An isoleucine in a loop of Protein unc-119 homolog B lies at the centre of this binding site, with a phenylalanine and two prolines close by and a strand just beyond. Facing it is a minibinder of 86 residues. The structures and binding effects described here come from computed predictions, not from measurements.

Target sequence: MSGSNPKAATAGSQAGPGGLVAGKEEKKKAGGGVLNRLKARRQGPPHTPDDGSGAAVTEQELLALDTIRPEHVLRLNRVTENYLCKPEDNVYSIDFTRFKIRDLETGTVLFEIAKPCISDQDQDAEEESVDVDISVGRFVRYQFTPAFLRLRTVGATVEFTVGDRPVTGFRMIERHYFRERLLKTFDFDFGFCIPSSRNTCEHIYEFPQLSEDVIRLMIENPYETRSDSFYFVDNKLVMHNKADYAYNGGQ

Starting binder sequence: MSKLYEIRIPLGGETIEAVKEVKEEYPSLSEKQAHLLAFYLIIKYSDKVSDENREIFKKFQEKGNSEVEYDISLSEDGTLKLNINL

Co-folded model of the target and the binder:
């Protein structure tokens, strides 16, 4: 159960703590304030008690919900094909500005990337042309060496800024798959951020125990390891990043 | 090297009401967090806060409430007091 997560997984989304509400920022008070709309939305579907023993949910079922909550994504049985929320749902303007992975056993920094990229724009990638978007890429492709798959524990440090709204109940659920096989789910609570602030958080990841056969297949089949990172504020999905991974050293 | 700062917002009932409203809007916050959010709101919207205090608070925001050691309290007479080690 407690294997380490591959550091690539956390890197995929540049993890960041949650905070979701799609309310209109304008109505932060009284009568029609953002909080009132959030409270009304939190009466949406309760968490799903099933987890693997009942029917899995499809992403199409989630897209039909008024509000996607943590318990919903925990019942997905494969990486999604589509994003479950729009870039505009990030009403808190959460912006990941730095991501660093270090080997906790040696203290060595293994990987570090900094603004402007949270997803997608691994730097030079700009060349890479995805003019993707307005919304800045929500997809990142990682190229790691085989050694990454053998790490035992890593510390993943994330730096992010938040906009003019307070962020409460910031939470990330990230799920990693090789092909159809769920490798690891992790669930990080980042908590509370005052508005207009910069925040840094480190989460400790234990490497999942993978068989040598799985490791070999992952190395031999680049980009068939994929992840979804779902970010929530007060249990409402606000951001969704996706990544895929190679572990062949870019050979 | 860190430097110690203290910011006081002595707006009396207005301060007490701001804290109450924050607790009602954000019931999941701890008392410390609710006081800090109320402090932010007063700094942002009140014209009774000095420019010096606004500047110090901006430095606090730039380092983040998770990285800076701070204490915050609300007195019975409605003074929010923030002590920060920047």
């Amino acid at each position: 159960m407690s294997g380490s997560n591959p550091k690539a997984a956390t890197a995929g989304s540049q993890a960041g703590p949650g905070g979701l509400v799609a309310g209109k920022e304008e109505k932060k008070k009284a009568g029609g304030g953002v909080l009132n709309r959030l409270k009304a939305r939190r009466q949406g579907p309760p968490h799903t008690p099933d987890d693997g023993s009942g029917a899995a949910v499809t992403e199409q079922e989630l897209l039909a919900l008024d509000t996607i909550r943590p318990e919903h994504v925990l019942r997905l049985n494969r990486v999604t094909e589509n994003y479950l929320c729009k870039p505009e749902d990030n009403v808190y303007s959460i912006d990941f500005t730095r991501f660093k992975i270090r080997d906790l056993e040696t203290g060595t920094v293994l990987f570090e990337i900094a603004k402007p990229c949270i997803s997608d724009q691994d730097q030079d990638a700009e060349e890479e042309s995805v003019d993707v978007d307005i919304s800045v890429g929500r997809f990142v492709r990682y190229q790691f060496t085989p050694a990454f798959l053998r790490l035992r524990t890593v510390g993943a440090t994330v730096e992010f800024t938040v906009g003019d709204r307070p962020v409460t109940g910031f939470r990330m659920i990230e799920r990693h798959y090789f092909r159809e096989r769920l490798l690891k789910t992790f669930d990080f609570d980042f908590g509370f951020c005052i508005p207009s602030s910069r925040n840094t958080c480190e989460h400790i990841y234990e490497f999942p125990q993978l068989s040598e056969d799985v490791i070999r297949l992952m190395i031999e089949n680049p980009y068939e390891t994929r992840s979804d990172s779902f970010y929530f504020v007060d249990n409402k999905l606000v951001m969704h990043n996706k990544a895929d991974y190679a572990y062949n050293g870019g050979q | 090297m860190s430097k110690l700062y203290e910011i006081r917002i002595p707006l009396g009932g207005e301060t007490i009401e701001a804290v109450k409203e924050v607790k009602e809007e954000y019931p999941s916050l701890s008392e410390k967090q609710a006081h800090l959010l109320a402090f932010y709101l007063i700094i942002k919207y009140s014209d009774k806060v000095s420019d010096e205090n606004r500047e110090i608070f901006k430095k606090f925001q730039e380092k983040g409430n998770s990285e800076v050691e701070y204490d915050i309290s609300l007195s019975e007479d409605g003074t929010l007091k923030l002590n920060i080690n920047l």

The binder's second helix lays Q33, L36, L37 and Y40 against target P166, F192, I194 and P195. Its third helix and the following loop run along the target strand from S196 to T200.

## Step 1: position 26

Substituting Y to R at position 26 is predicted to be strongly deleterious. This loop tyrosine rests against target P166 and T168. Arginine keeps P166 and forms a salt bridge with target D234, but loses T168 as the binder shifts. The charge pair appears to be a poor exchange for the ring's packing.

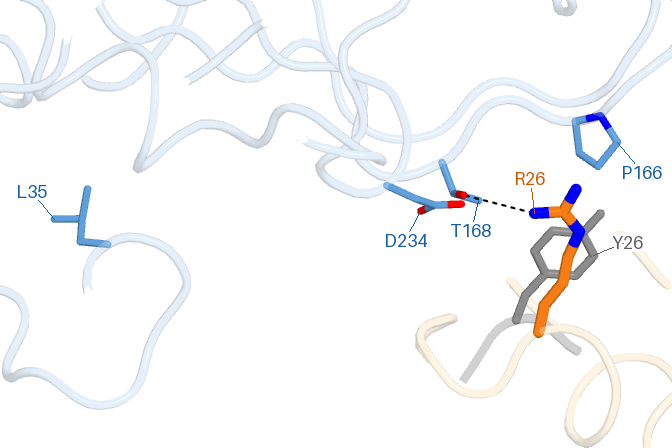
Y to R at position 26, with the old side chain gray, the new one orange, and target L35, P166, T168 and D234 blue. The close-ups each come from a single predicted structure, whose polar contacts are dashed; the text follows the consensus of the predictions, so the two can differ.

## Step 2: position 61

With Q to V at position 61, in the third helix, the design is predicted to bind worse. Valine keeps contact with target S196, S197 and R198 but cannot make glutamine's hydrogen bond to the P195 backbone. The binder moves, and although its Y40 gains a hydrogen bond to target S196, its F60 and N65 lose contacts with target I194.

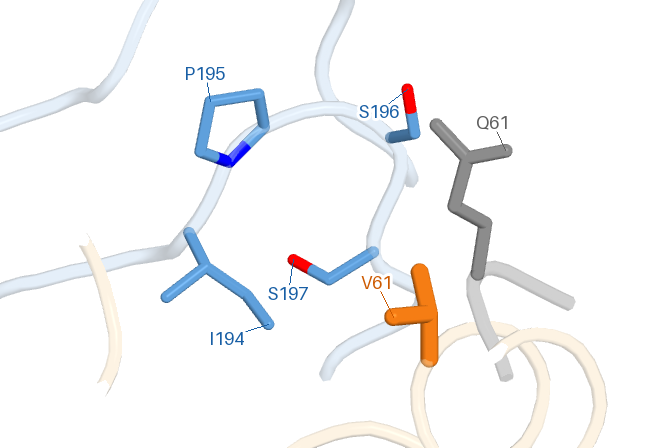
Q to V at position 61, beside target I194, P195, S196 and S197.

## Step 3: position 61

Q to L at position 61 is expected to enhance affinity and enters the working design. Leucine also forfeits the bond to target P195, and neighbouring contacts change as they do with valine. Unlike valine, however, it reaches target I194, a nonpolar contact that may account for its advantage in this background.

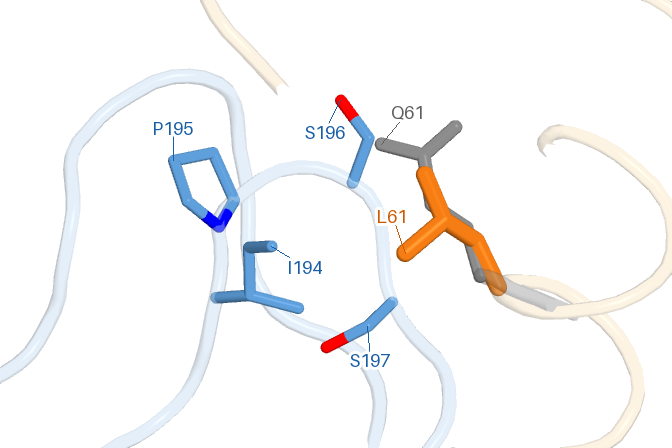
Q to L at position 61, beside target I194, P195, S196 and S197.

## Step 4: position 41

L to Y at position 41 is predicted to be beneficial and is retained. Leucine, in the second helix, has no persistent target contact, while the longer tyrosine just grazes target P166. The binder also repositions, so this light touch may not explain the gain.

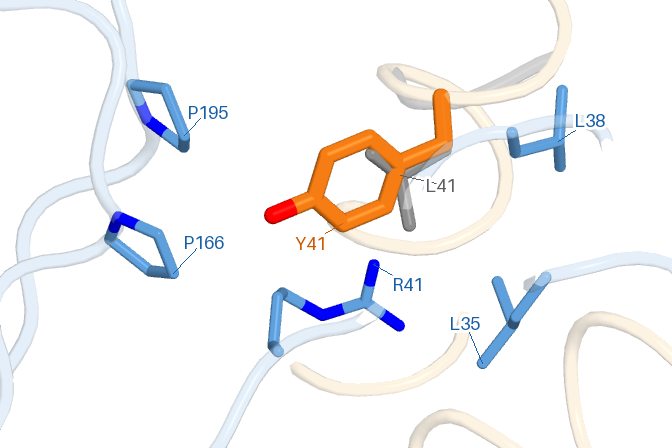
L to Y at position 41, with the old binder overlaid on the new pose, near target L35, L38, R41, P166 and P195.

## Step 5: position 45

Y to F at position 45 is predicted to be neutral, and tyrosine stays. Neither ring holds a target contact from this part of the second helix, so the hydroxyl seems dispensable, although the pose changes.

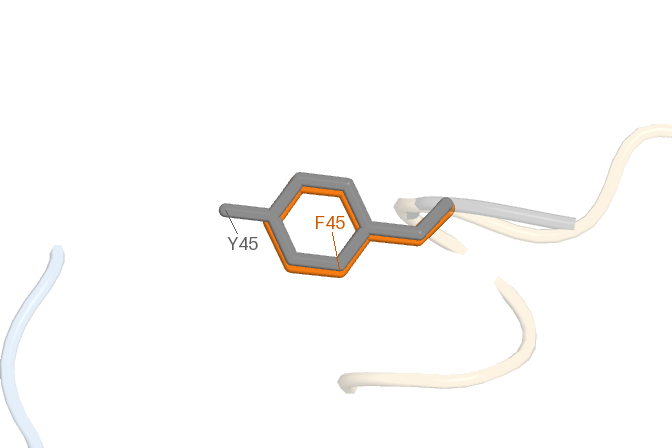
Y to F at position 45, with the old binder overlaid on the new pose and no target residue near enough to draw.

## Step 6: position 45

Y to E at position 45 leaves predicted affinity about level and is set aside. The binder shifts, but glutamate finds no lasting partner either. Tolerance of both a ring and a charge suggests that this position contributes little to recognition.

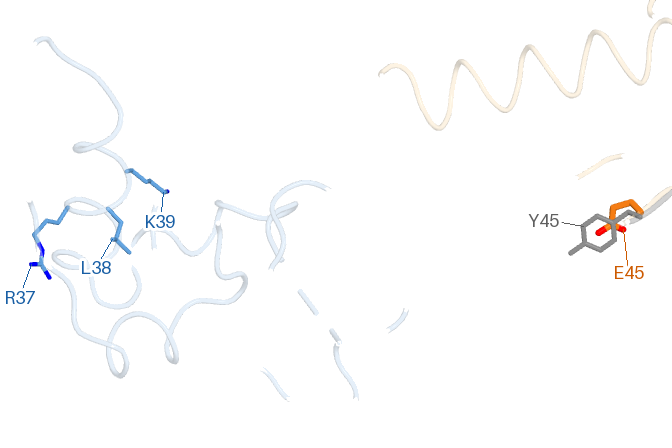
Y to E at position 45, with target R37, L38 and K39.

## Step 7: position 67

E to S at position 67 is superior by the score and is carried forward. This loop glutamate lies against target T200, which serine only brushes. As the binder resettles, its G64 gains a backbone hydrogen bond with target R198 and its E62 loses one. The benefit may come from a better backbone fit along the strand.

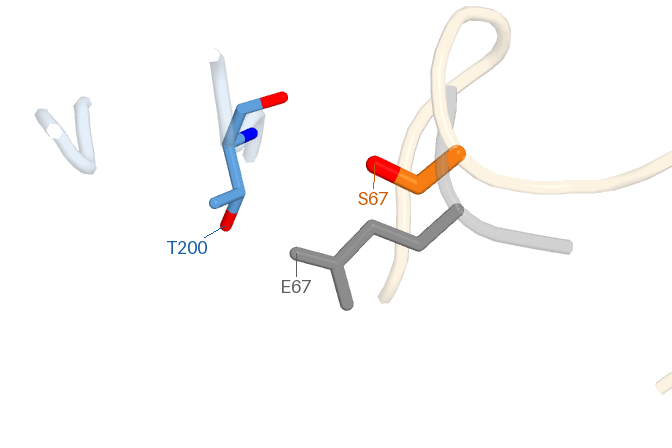
E to S at position 67, beside target T200.

## Step 8: position 61

Reverting L to Q at position 61 is predicted to be neutral, so leucine remains. Glutamine recovers its bond to the target P195 backbone but leaves I194 and S196, and binder Y40 loses contacts with both. In the altered pose, binder F57 meets target I194, while binder E21 and Y41 reach target L35 and L38. These gains may offset the losses, and leucine's earlier advantage seems to depend on context.

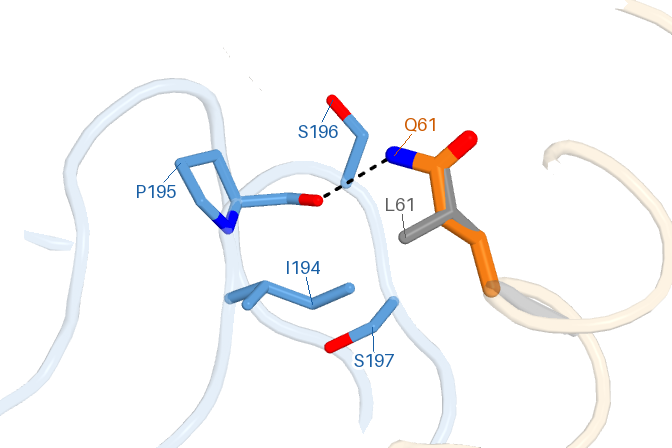
L to Q at position 61, with the old binder overlaid on the new pose, near target I194, P195, S196 and S197.

## Step 9: position 62

Little change in affinity is expected from E to D at position 62, and glutamate stays. Both acids only skim target R198 from the third helix, so shortening the side chain preserves the charge and disturbs little.

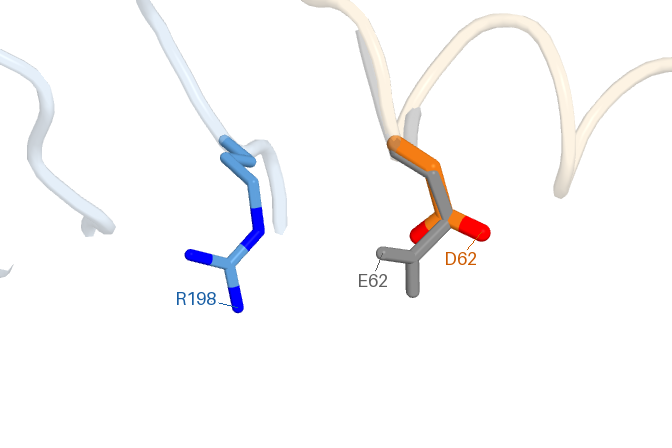
E to D at position 62, beside target R198.

## Step 10: position 29

L to F at position 29 is expected to reduce affinity. The ring keeps this loop leucine's contacts with target T168 and F192 and adds P166. The binder moves, gaining contacts with target C193 and N199 too. Added contacts do not explain the loss, though the bulkier ring may impose a less favorable pose.

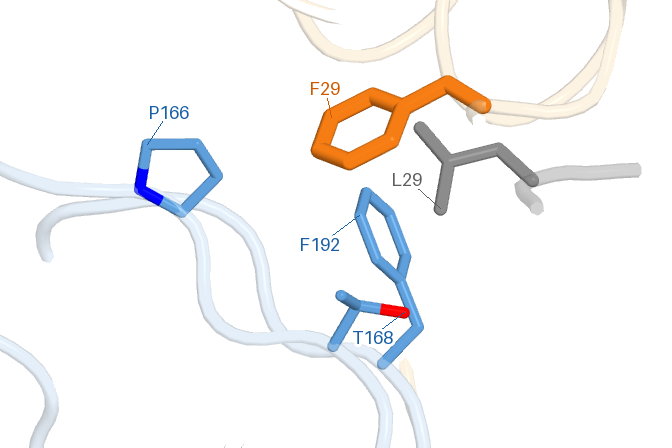
L to F at position 29, against target P166, T168 and F192.

## Step 11: position 37

The variant with L to M at position 37 is inferior by the score. From the second helix, leucine touches target P166 and P195, and methionine extends this to F192 and I194. The wider reach does not pay, possibly because the flexible chain costs more to immobilize.

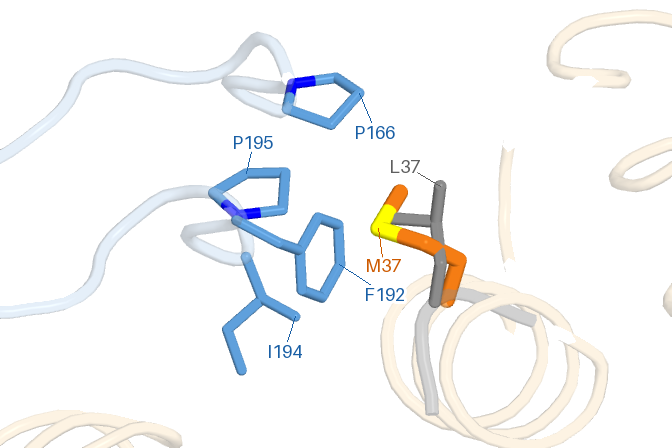
L to M at position 37, among target P166, F192, I194 and P195.

## Step 12: position 66

With S to L at position 66, the design is predicted to bind better and becomes the working design. This loop serine scarcely reaches target F192, whereas leucine nestles against target F160, F190 and N199. The backbones of binder residues 65 and 66 gain hydrogen bonds to target N199, and binder L37 meets target F192. Covering aromatic surface while securing the loop plausibly explains the gain.

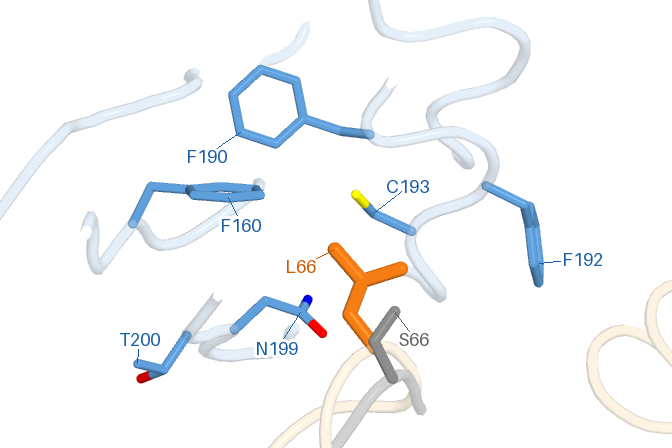
S to L at position 66, among target F160, F190, F192, C193, N199 and T200.

## Step 13: position 63

K to E at position 63 is predicted to be neutral and is not retained. Either residue, in the third helix, makes only glancing contact with target R198, N199 and T200, which may be why reversing the charge near an arginine brings no benefit.

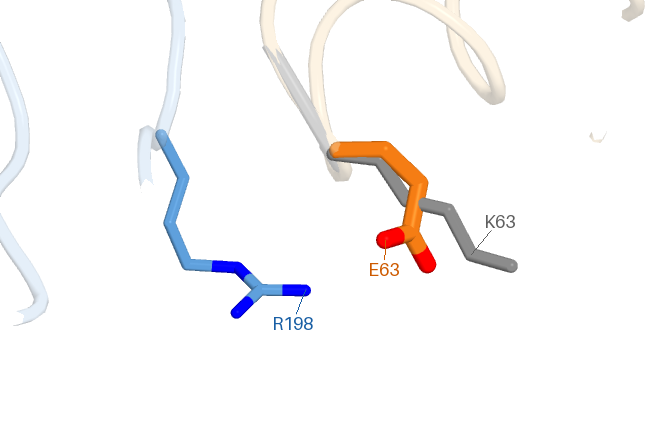
K to E at position 63, with the old binder overlaid on the new pose, near target R198.

## Step 14: position 61

L to S at position 61 scores about level with the working design, which keeps leucine. Serine preserves contact with target S197 and the backbone bond to R198. The pose shifts, and binder F57 and F60 replace residues 40 and 61 against target I194. Covering that isoleucine may matter more than which residue covers it, since valine, the deleterious substitution here, loses a contact there without replacement.

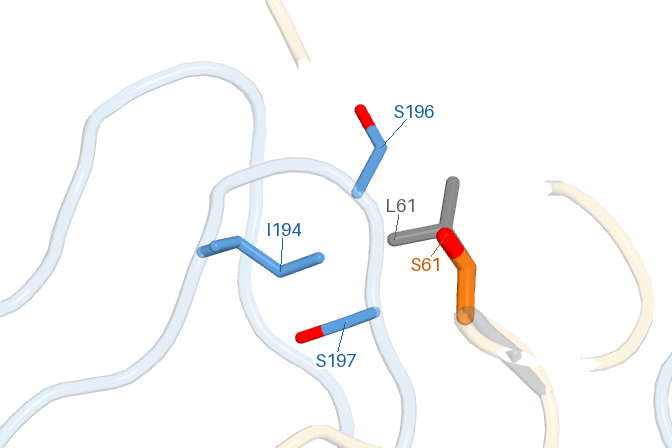
L to S at position 61, with the old binder overlaid on the new pose, near target I194, S196 and S197.

## Step 15: position 40

Predicted affinity hardly changes with Y to F at position 40, and tyrosine stays. Phenylalanine still lies across target I194, P195 and S196 but lacks the hydrogen bond to S196. The ring appears to do most of the work.

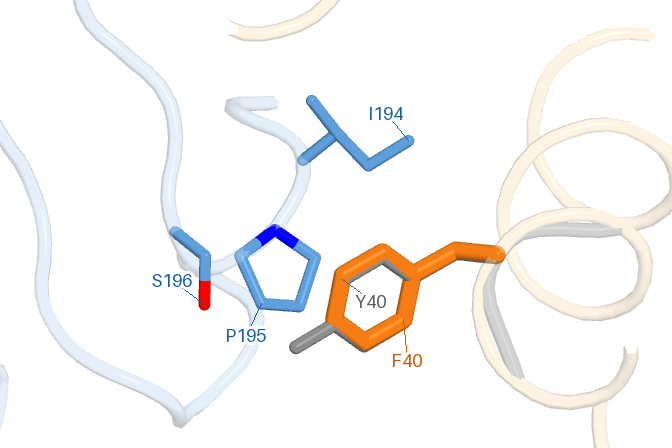
Y to F at position 40, with the old binder overlaid on the new pose, near target I194, P195 and S196.

## Step 16: position 65

N to I at position 65 is expected to reduce affinity sharply. This loop asparagine touches target I194 and hydrogen bonds to the backbone of F192 and I194. Isoleucine has no amide and merely leans on F192. Binder residues 65 and 66 also lose their backbone bonds to target N199, suggesting that the branched side chain disturbs the loop.

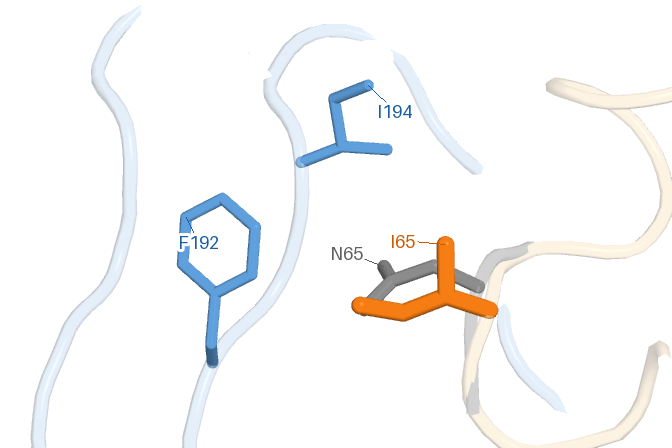
N to I at position 65, beside target F192 and I194.

## Step 17: position 44

K to N at position 44 is predicted to be neutral, leaving lysine in place. Lysine, in the second helix, just reaches target D164, while asparagine holds no contact. Such a marginal meeting of opposite charges apparently adds little.

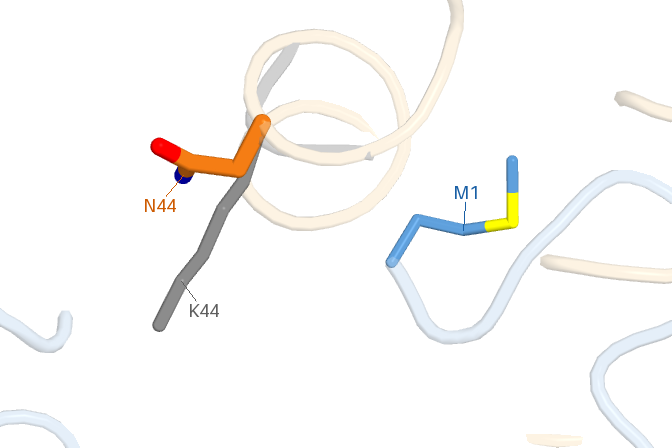
K to N at position 44, with target M1.

## Step 18: position 65

The design with N to M at position 65 is predicted to bind worse. Methionine lies along target F192, C193 and I194 and keeps the backbone bond to N199, perhaps explaining why it fares less badly than isoleucine. Both lack the amide's hydrogen bonds, which nonpolar contact seems unable to replace.

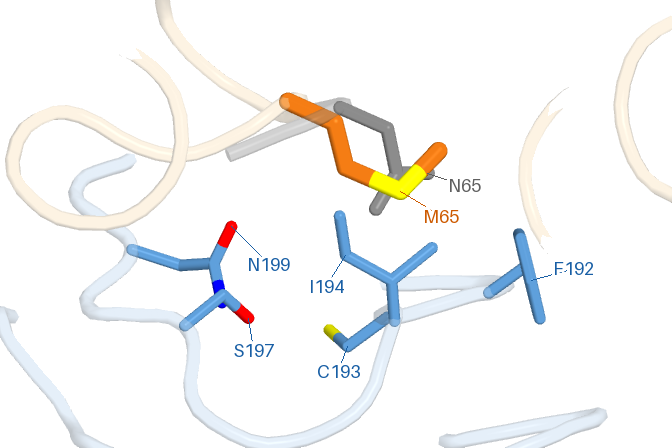
N to M at position 65, among target F192, C193, I194, S197 and N199.

## What the predictions favor

The best design combines L to Y at position 41, Q to L at position 61, S to L at position 66 and E to S at position 67. It is predicted to bind far better than the start, and its interface is modelled with confidence.

Final binder sequence: MSKLYEIRIPLGGETIEAVKEVKEEYPSLSEKQAHLLAFYYIIKYSDKVSDENREIFKKFLEKGNLSVEYDISLSEDGTLKLNINL

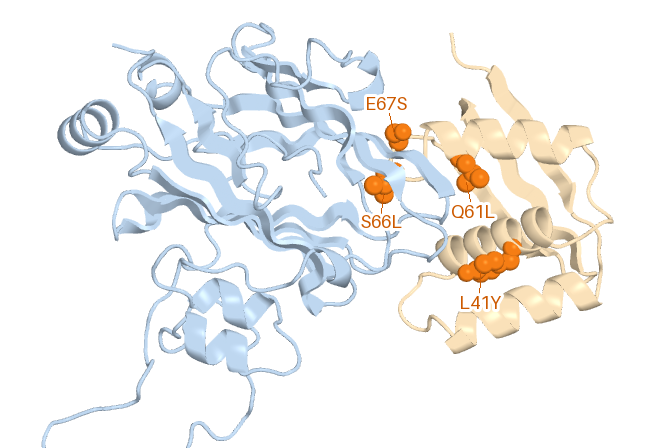
The whole final complex, with the target pale blue, the binder pale orange, and side chains that differ from the start as orange spheres.

The predictions favor nonpolar cover over target P166, F192, I194 and P195, supplied largely by binder Y26, L29, L36, L37 and a ring at position 40, although L36 is untested. Beside this patch they favor asparagine at binder position 65 to bond with the target backbone, and leucine at 66 to reach target F160 and F190. Binder positions 61 and 64 pair their backbones with target R198. Leucine suits 61, though glutamine and serine do about as well in later backgrounds where other residues cover target I194. Tyrosine at binder position 41 and serine at 67 help, possibly through the pose, while 44, 45, 62 and 63 tolerate the substitutions tried.

The predictions disfavor nonpolar replacements at binder position 65, arginine at 26, phenylalanine at 29, methionine at 37 and valine at 61, even when the substitution adds contacts or a salt bridge.